Target, the phage gp6-like head-tail connector protein from Paenibacillus: MSNDQLEAVKGYLRIDFDDDDVIIDGFISAAKQYLINAGVPDQPDNELYKLVVNMMVSMFYENRNVADKDMKLPTVVMNFITQLSVRVV

Starting nanobody binder, numbered sequentially along its chain: EVQLQASGGGFVQPGGSLRLSCAASGSTFGIYIMGWFRQAPGKEREFVSAINIGFSDRSYYADSVKGRFTISRDNSKNTVYLQMNSLRAEDTATYYCAPDRFAGFRYGFDYWGQGTQVTVSS

A model of the two together, with the target as the first chain:
Amino acid sequence: MSNDQLEAVKGYLRIDFDDDDVIIDGFISAAKQYLINAGVPDQPDNELYKLVVNMMVSMFYENRNVADKDMKLPTVVMNFITQLSVRVV
Amino acid sequence: EVQLQASGGGFVQPGGSLRLSCAASGSTFGIYIMGWFRQAPGKEREFVSAINIGFSDRSYYADSVKGRFTISRDNSKNTVYLQMNSLRAEDTATYYCAPDRFAGFRYGFDYWGQGTQVTVSS
Repeated sequence: MSNDQLEAVKGYLRIDFDDDDVIIDGFISAAKQYLINAGVPDQPDNELYKLVVNMMVSMFYENRNVADKDMKLPTVVMNFITQLSVRVV
Repeated sequence: EVQLQASGGGFVQPGGSLRLSCAASGSTFGIYIMGWFRQAPGKEREFVSAINIGFSDRSYYADSVKGRFTISRDNSKNTVYLQMNSLRAEDTATYYCAPDRFAGFRYGFDYWGQGTQVTVSS
């Protein structure tokens, strides 16, 4: 299966080079684990889920060179996470 | 605290093979990528290979080792392996493994640990 969550995230970020693939792949794993811990399991067919992963990785990537920065998710992302968690029945 | 132990180095003739291991003990929380780096005397440390130990099945290789080295993982043992085939003199170096620790929205390889020496000589 052509997965390509890495390529989809790179498309969202408008990145067409491979130099940062290792760190982006790691950021994707970190985002997914955060969502699992917040009660949102993997949902690869859910468009809102995919958007939340993209937004989280974009924030991680934009701040990748900033040492000692405490970051928190934007309110809009937290609202999306809440919507994803309440859809679980 | 994670502790890493790289092992499996040695002396080998050109064209030979070695398998390196990187065993992690302690907490691996927040670690999604494990990498191999190498440093020869008088040279800068360089990337060799990395593998996602989390949710992807991706492996990464420096161009200089593609086709000769294979990285793999055994998550049940918290261990990553580097199979090195067709070794050349220029592969001589100390090899280090490092986790890509991602905690608090910081990232980067750290905790280099002790390396293992690989010497390729006739």

All structures and binding effects described here were computed, not measured.

## Round 1: Y32L/I33K/R106W

In the starting binder, Tyr32 lay against target Ser29, Ala30 and Gln33, Ile33 met target Val22 and Gly26, and Arg106 had no steady partner. Predicted affinity fell sharply, so the start remained the baseline. The variant could not be placed reliably, perhaps partly because lysine brought a charge into a nonpolar contact.

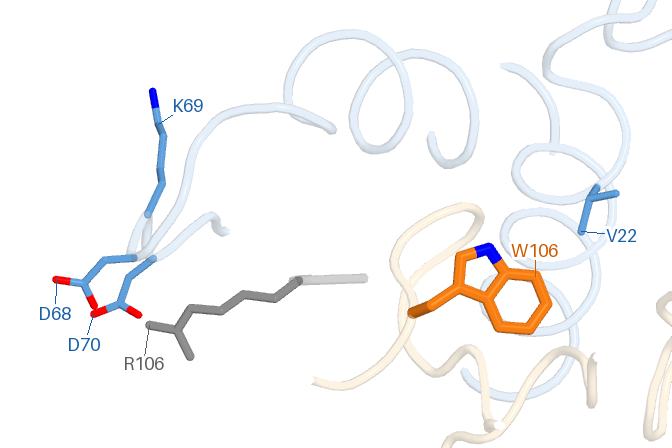
R106W overlaid on the earlier pose, with the old side chain gray, the new one orange, and target Val22, Asp68, Lys69 and Asp70 blue. Dashes in these pictures mark polar contacts in a single prediction; the description keeps to bonds found in a majority of the models.

## Round 2: A103E

Binder Ala103, in CDR3, had no lasting contact with the target. The mutation was predicted to strengthen binding and entered the baseline. Glu103 formed a salt bridge with target Lys69, a charge pairing unavailable to alanine and the likely source of the gain.

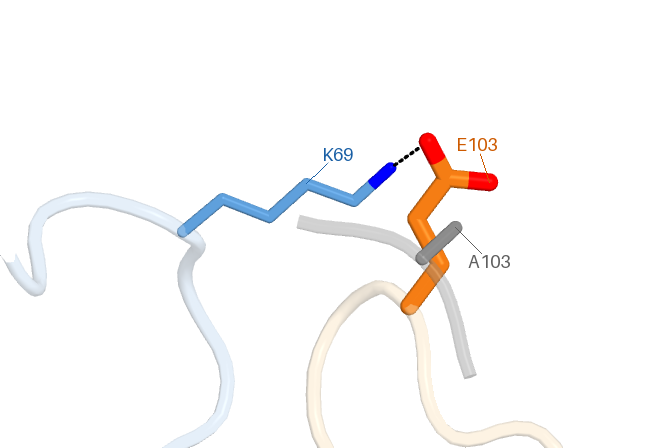
A103E with target Lys69.

## Round 3: Y32L/S56E/F105Y

Binder Tyr32 covered target Ser29, Ala30 and Gln33, Ser56 hydrogen-bonded to target Asp25, and Phe105 rested on target Phe60 and Met71. The variant was inferior by the score and was dropped. Glu56 paired with target Lys32 and Tyr105 added target Met59, but Leu32 lost target Gln33. Backbone hydrogen bonds involving binder Asn52 and Phe55 also disappeared, so the losses may have outweighed the gains.

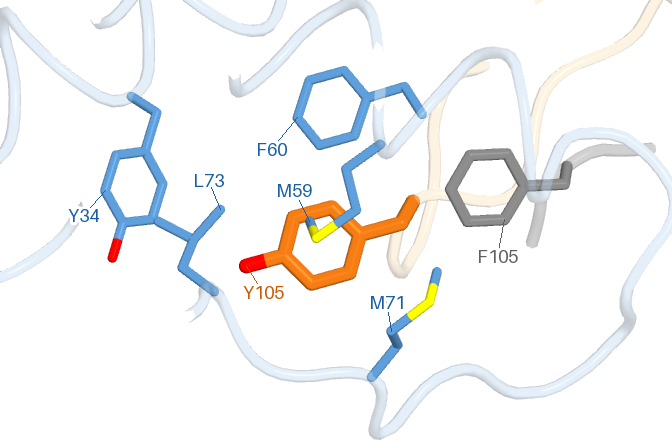
F105Y near target Met59, Phe60 and Met71, with the old binder overlaid on the new pose.

## Round 4: N52Y/D57Q/R58I

In the binder's CDR2, Asn52 hydrogen-bonded to target Asp25 and Ser29, Asp57 to target Ser2, and Arg58 to target Asn3. Predicted affinity fell steeply, and the baseline stood. No dependable binding arrangement emerged. Disrupting this polar network was a plausible cause, since tyrosine is much bulkier than asparagine and isoleucine's side chain cannot hydrogen-bond.

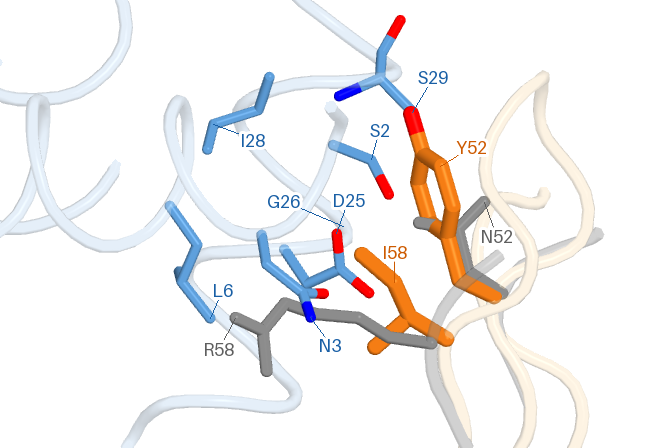
N52Y/R58I overlaid on the earlier pose, near target Asn3, Leu6, Asp25 and Ser29.

## Round 5: Y32V/F55W/R58F

Binder Tyr32 and Phe55 lay along the target helix between Ser29 and Ile36, while Arg58 touched target Asn3, Leu6 and Asp25. The variant was predicted to bind far more weakly and was discarded. Its placement was too uncertain for contacts to explain the loss.

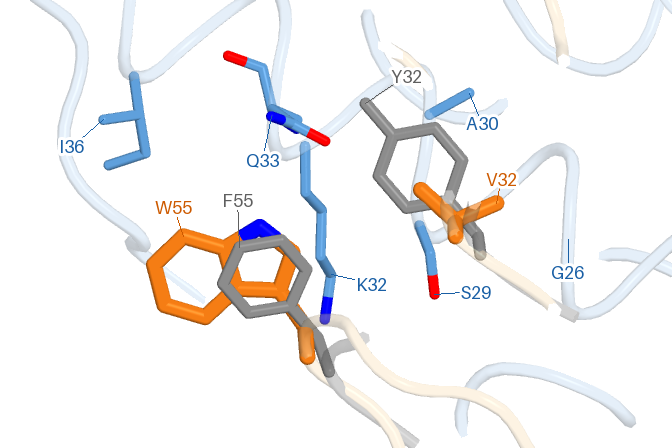
F55W/Y32V with target Ser29, Ala30, Lys32, Gln33 and Ile36.

## Round 6: D100L/E103D/Y107P

Binder Asp100 and Tyr107 only grazed target Ile23, and Glu103 held the salt bridge to target Lys69. Predicted affinity rose, and all three mutations were carried forward. Leu100 settled against target Ile23 and Pro107 against target Ile23, Phe27 and Arg64, while the shorter Asp103 gave up the bridge. Better nonpolar packing probably compensated, though no single mutation could be credited.

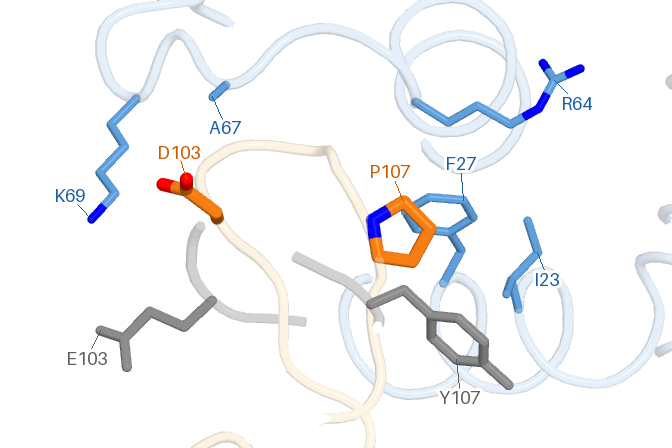
E103D/Y107P near target Ile23, Phe27, Arg64 and Lys69, with the old binder overlaid on the new pose.

## Round 7: R58M/D103G/F109D

Binder Arg58 hydrogen-bonded to target Asn3, Asp103 brushed the target loop around Ala67, and Phe109 leaned on target Val22. This set was far inferior by the score and was not kept. The binder shifted: Met58 made no hydrogen bond, Gly103 only skimmed target Arg64, and both Asp109 and Ala50 lacked contact with target Val22. A carboxylate likely suited that nonpolar spot poorly.

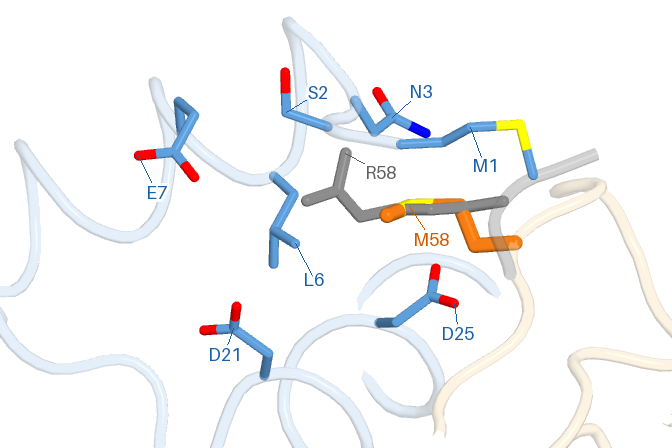
R58M with target Asn3, Leu6 and Asp25.

## Round 8: I33V/L100F/R106E

Binder Ile33 sat on target Asp25 and Gly26, Leu100 touched target Ile23, and Arg106 shared a backbone hydrogen bond with target Val66. The mutations were predicted to weaken binding greatly, leaving the baseline unchanged. Phe100 kept its partner, but Val33 scarcely reached the helix, and Glu106 met target Lys69 without the backbone bond. Either loss could have contributed.

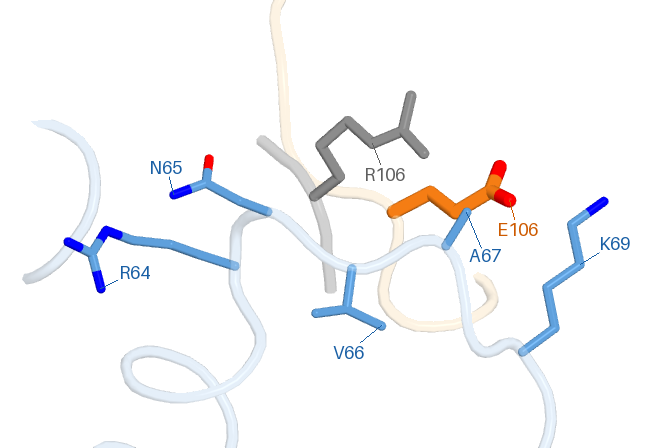
R106E with target Arg64, Asn65, Val66 and Lys69.

## Round 9: Y32F/F55L/F105W

Binder Tyr32 touched target Ser29, Ala30 and Gln33, and Phe55 touched target Ser29, Lys32, Gln33 and Ile36. Binder Phe105 nestled among target Met59, Phe60, Asn63 and Met71. Predicted affinity was about the same, and the baseline was retained. Phe32 preserved its contacts, Trp105 held target Phe60 and Met71, and Leu55 disengaged. Other aromatics thus seemed acceptable at 32 and 105, and Phe55 looked less essential than its contacts suggested.

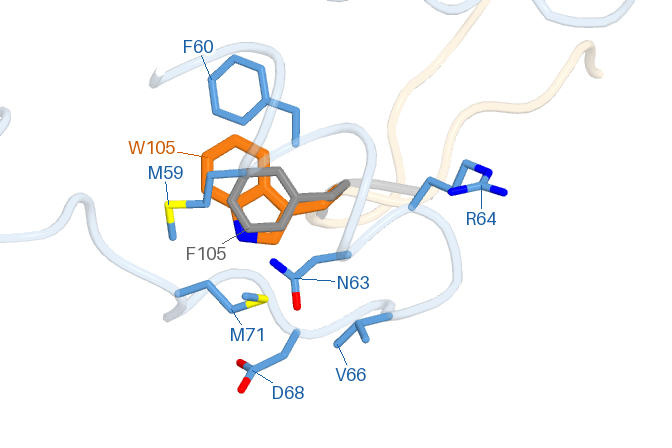
F105W with target Met59, Phe60, Asn63 and Met71.

## Round 10: F55S/F102Y/G104R

Binder Phe55 lay along the target helix around Gln33, Phe102 covered target Gly26 and Phe27, and Gly104 skimmed target Val66 to Lys69. The variant was predicted to bind more weakly and was set aside. Ser55 hydrogen-bonded to target Ser29 and Tyr102 to the backbone of target Ile23, but Arg104 found no partner and Phe109 left target Val22. The new bonds may not have repaid the cost of stripping water from polar groups.

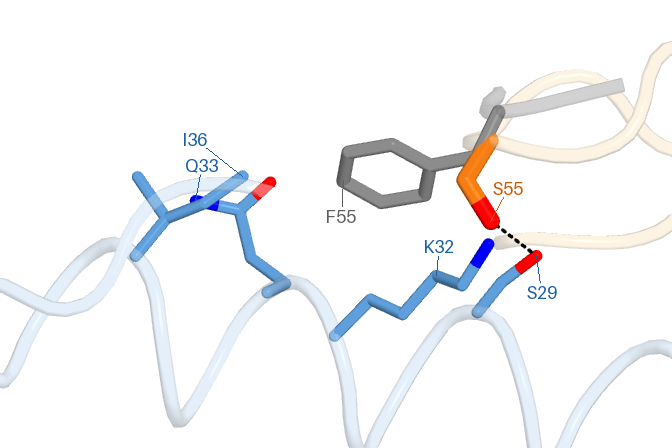
F55S with target Ser29, Lys32, Gln33 and Ile36.

## Round 11: I33T/F55N/R58A

Binder Ile33 contacted target Asp25 and Gly26, Phe55 lay farther along that helix, and Arg58 reached target Asn3 and Leu6. A large fall in predicted affinity left the baseline in place. Modelling gave no trustworthy complex, possibly because three smaller side chains removed too much contact surface at once.

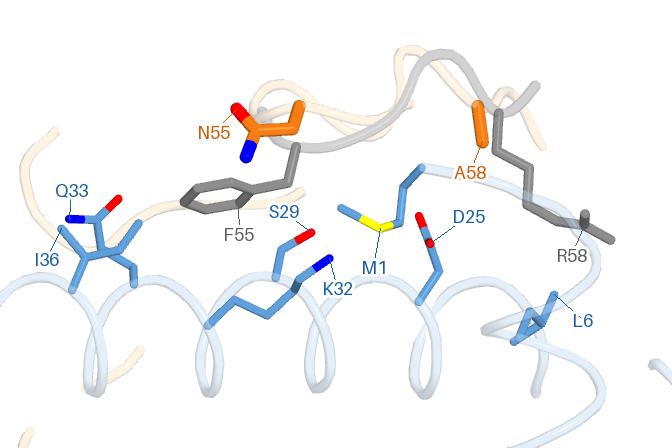
F55N/R58A with target Leu6, Asp25, Ser29 and Gln33.

## Round 12: L100Q/F102Y/F105M

In the binder's CDR3, Leu100 met target Ile23, Phe102 met target Gly26 and Phe27, and Phe105 occupied the target patch around Phe60. By the score the variant was inferior, and it was dropped. Gln100 stayed on target Ile23, Tyr102 moved to target Ala30, and Met105 had no stable contact. A flexible chain may have filled that patch less well than a ring.

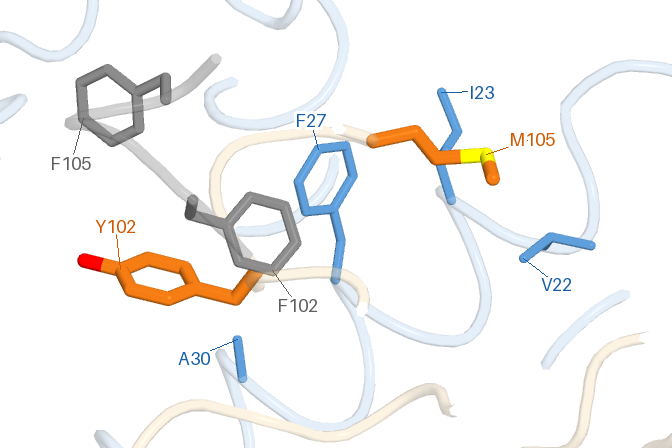
F105M/F102Y with target Val22, Ile23, Phe27 and Ala30, the old binder overlaid on the new pose.

## Round 13: F29S

Binder Phe29, in CDR1, made no persistent target contact. Predicted affinity was essentially unchanged, and the mutation was not adopted in this round. The serine also had no partner, suggesting that this position contributed little to the interface.

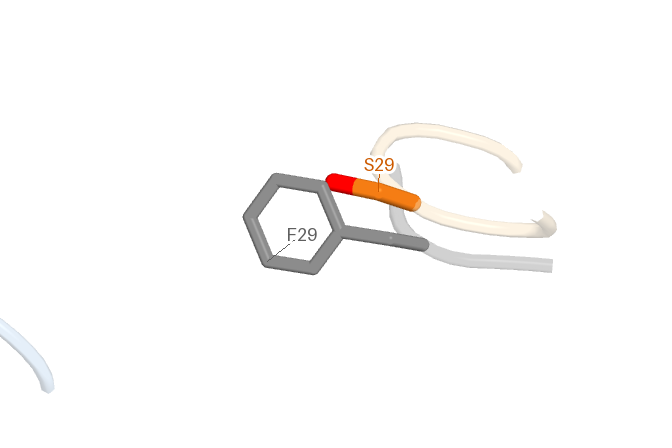
F29S, with no target residue near enough to draw.

## Round 14: F29S/G54V/D103E

Binder Phe29 and Gly54 had no steady partners, and Asp103 lightly touched target Val66, Ala67 and Lys69. This variant was predicted to bind more tightly and became the baseline. Binder Ser29 and Val54 remained unengaged, while Glu103 rested on target Ala67 without regaining its salt bridge. Glutamate's longer reach may have helped, but an indirect effect of Val54 could not be excluded.

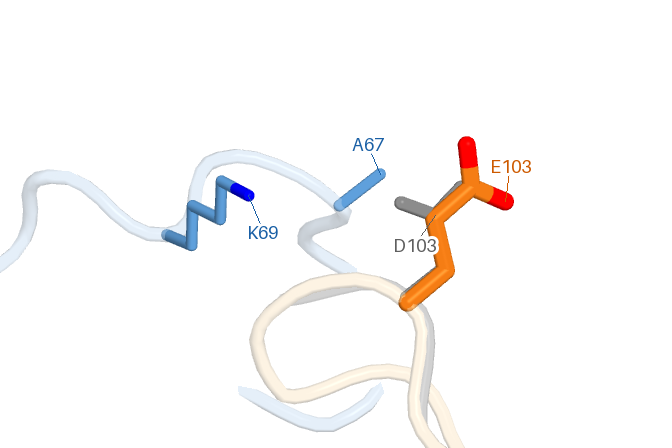
D103E with target Ala67 and Lys69.

## Round 15: R58H/G104Q/F105T

Binder Arg58 formed a salt bridge with target Asp4, Gly104 grazed target Val66 to Lys69, and Phe105 contacted target Met59, Phe60, Asn63 and Met71. Predicted affinity fell sharply, and the baseline held. His58 touched only target Ser2, and Gln104 made little contact. Thr105 hydrogen-bonded to the backbone of target Val66 but kept only Met71 of the target patch, while binder Arg106 lost its backbone bond. Losing the charge pair and the aromatic packing together probably mattered.

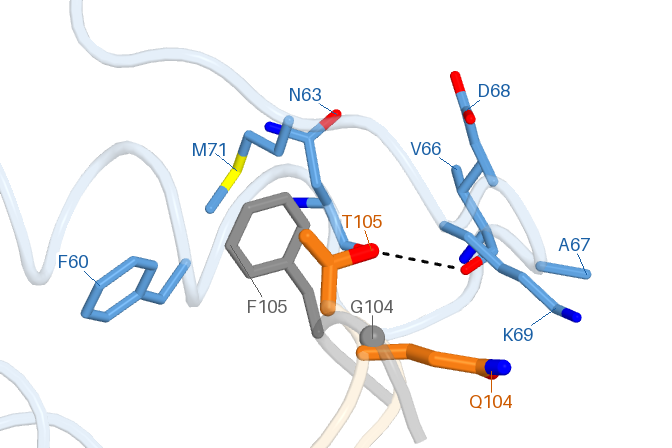
F105T/G104Q with target Phe60, Val66, Lys69 and Met71.

## Round 16: N52L/F105M/R106F

Binder Asn52 hydrogen-bonded to target Asp25 and Ser29, Phe105 filled the patch around target Phe60, and both Phe105 and Arg106 made backbone bonds to target Val66. The combination was predicted to weaken binding severely and was rejected. No reliable complex was obtained, although leucine's inability to replace asparagine's hydrogen bonds offered one possible reason.

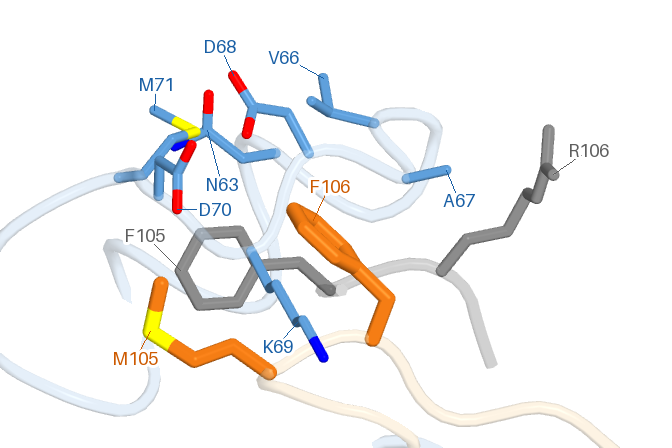
F105M/R106F overlaid on the earlier pose, near target Asn63, Val66, Lys69 and Met71.

## Final design

The best design came from round 14: EVQLQASGGGFVQPGGSLRLSCAASGSTSGIYIMGWFRQAPGKEREFVSAINIVFSDRSYYADSVKGRFTISRDNSKNTVYLQMNSLRAEDTATYYCAPLRFEGFRPGFDYWGQGTQVTVSS

It carried F29S/G54V/D100L/A103E/Y107P and was far superior to the start by the score, with moderate confidence in its predicted interface.

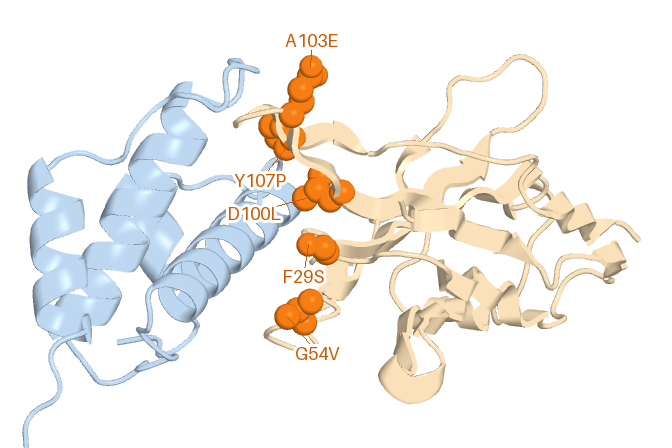
The final complex, with the target pale blue, the binder pale orange and side chains changed from the start as orange spheres.

## What the predictions favored

The predictions favored nonpolar cover for the target helix at Val22, Ile23, Gly26 and Phe27, supplied by binder Ile33, Leu100, Phe102, Pro107 and Phe109. Beside it, binder Asn52 and Tyr60 provided hydrogen bonds to target Asp25, and Arg58 paired with target Asp4. Aromatic rings appeared to suit binder position 32, against target Ala30 and Gln33, and position 105, against target Phe60 and Met71. Along the target loop, the favored arrangement had backbone bonds from binder 105 and 106 to target Val66, plus glutamate at 103, the only gain isolated by a single mutation.

The predictions disfavored every variant that replaced binder Ile33, Asn52, Arg58 or Arg106, put tyrosine at 102, removed the ring at 105, or placed aspartate at 109. Those mutations always came with others, so their individual costs remained uncertain.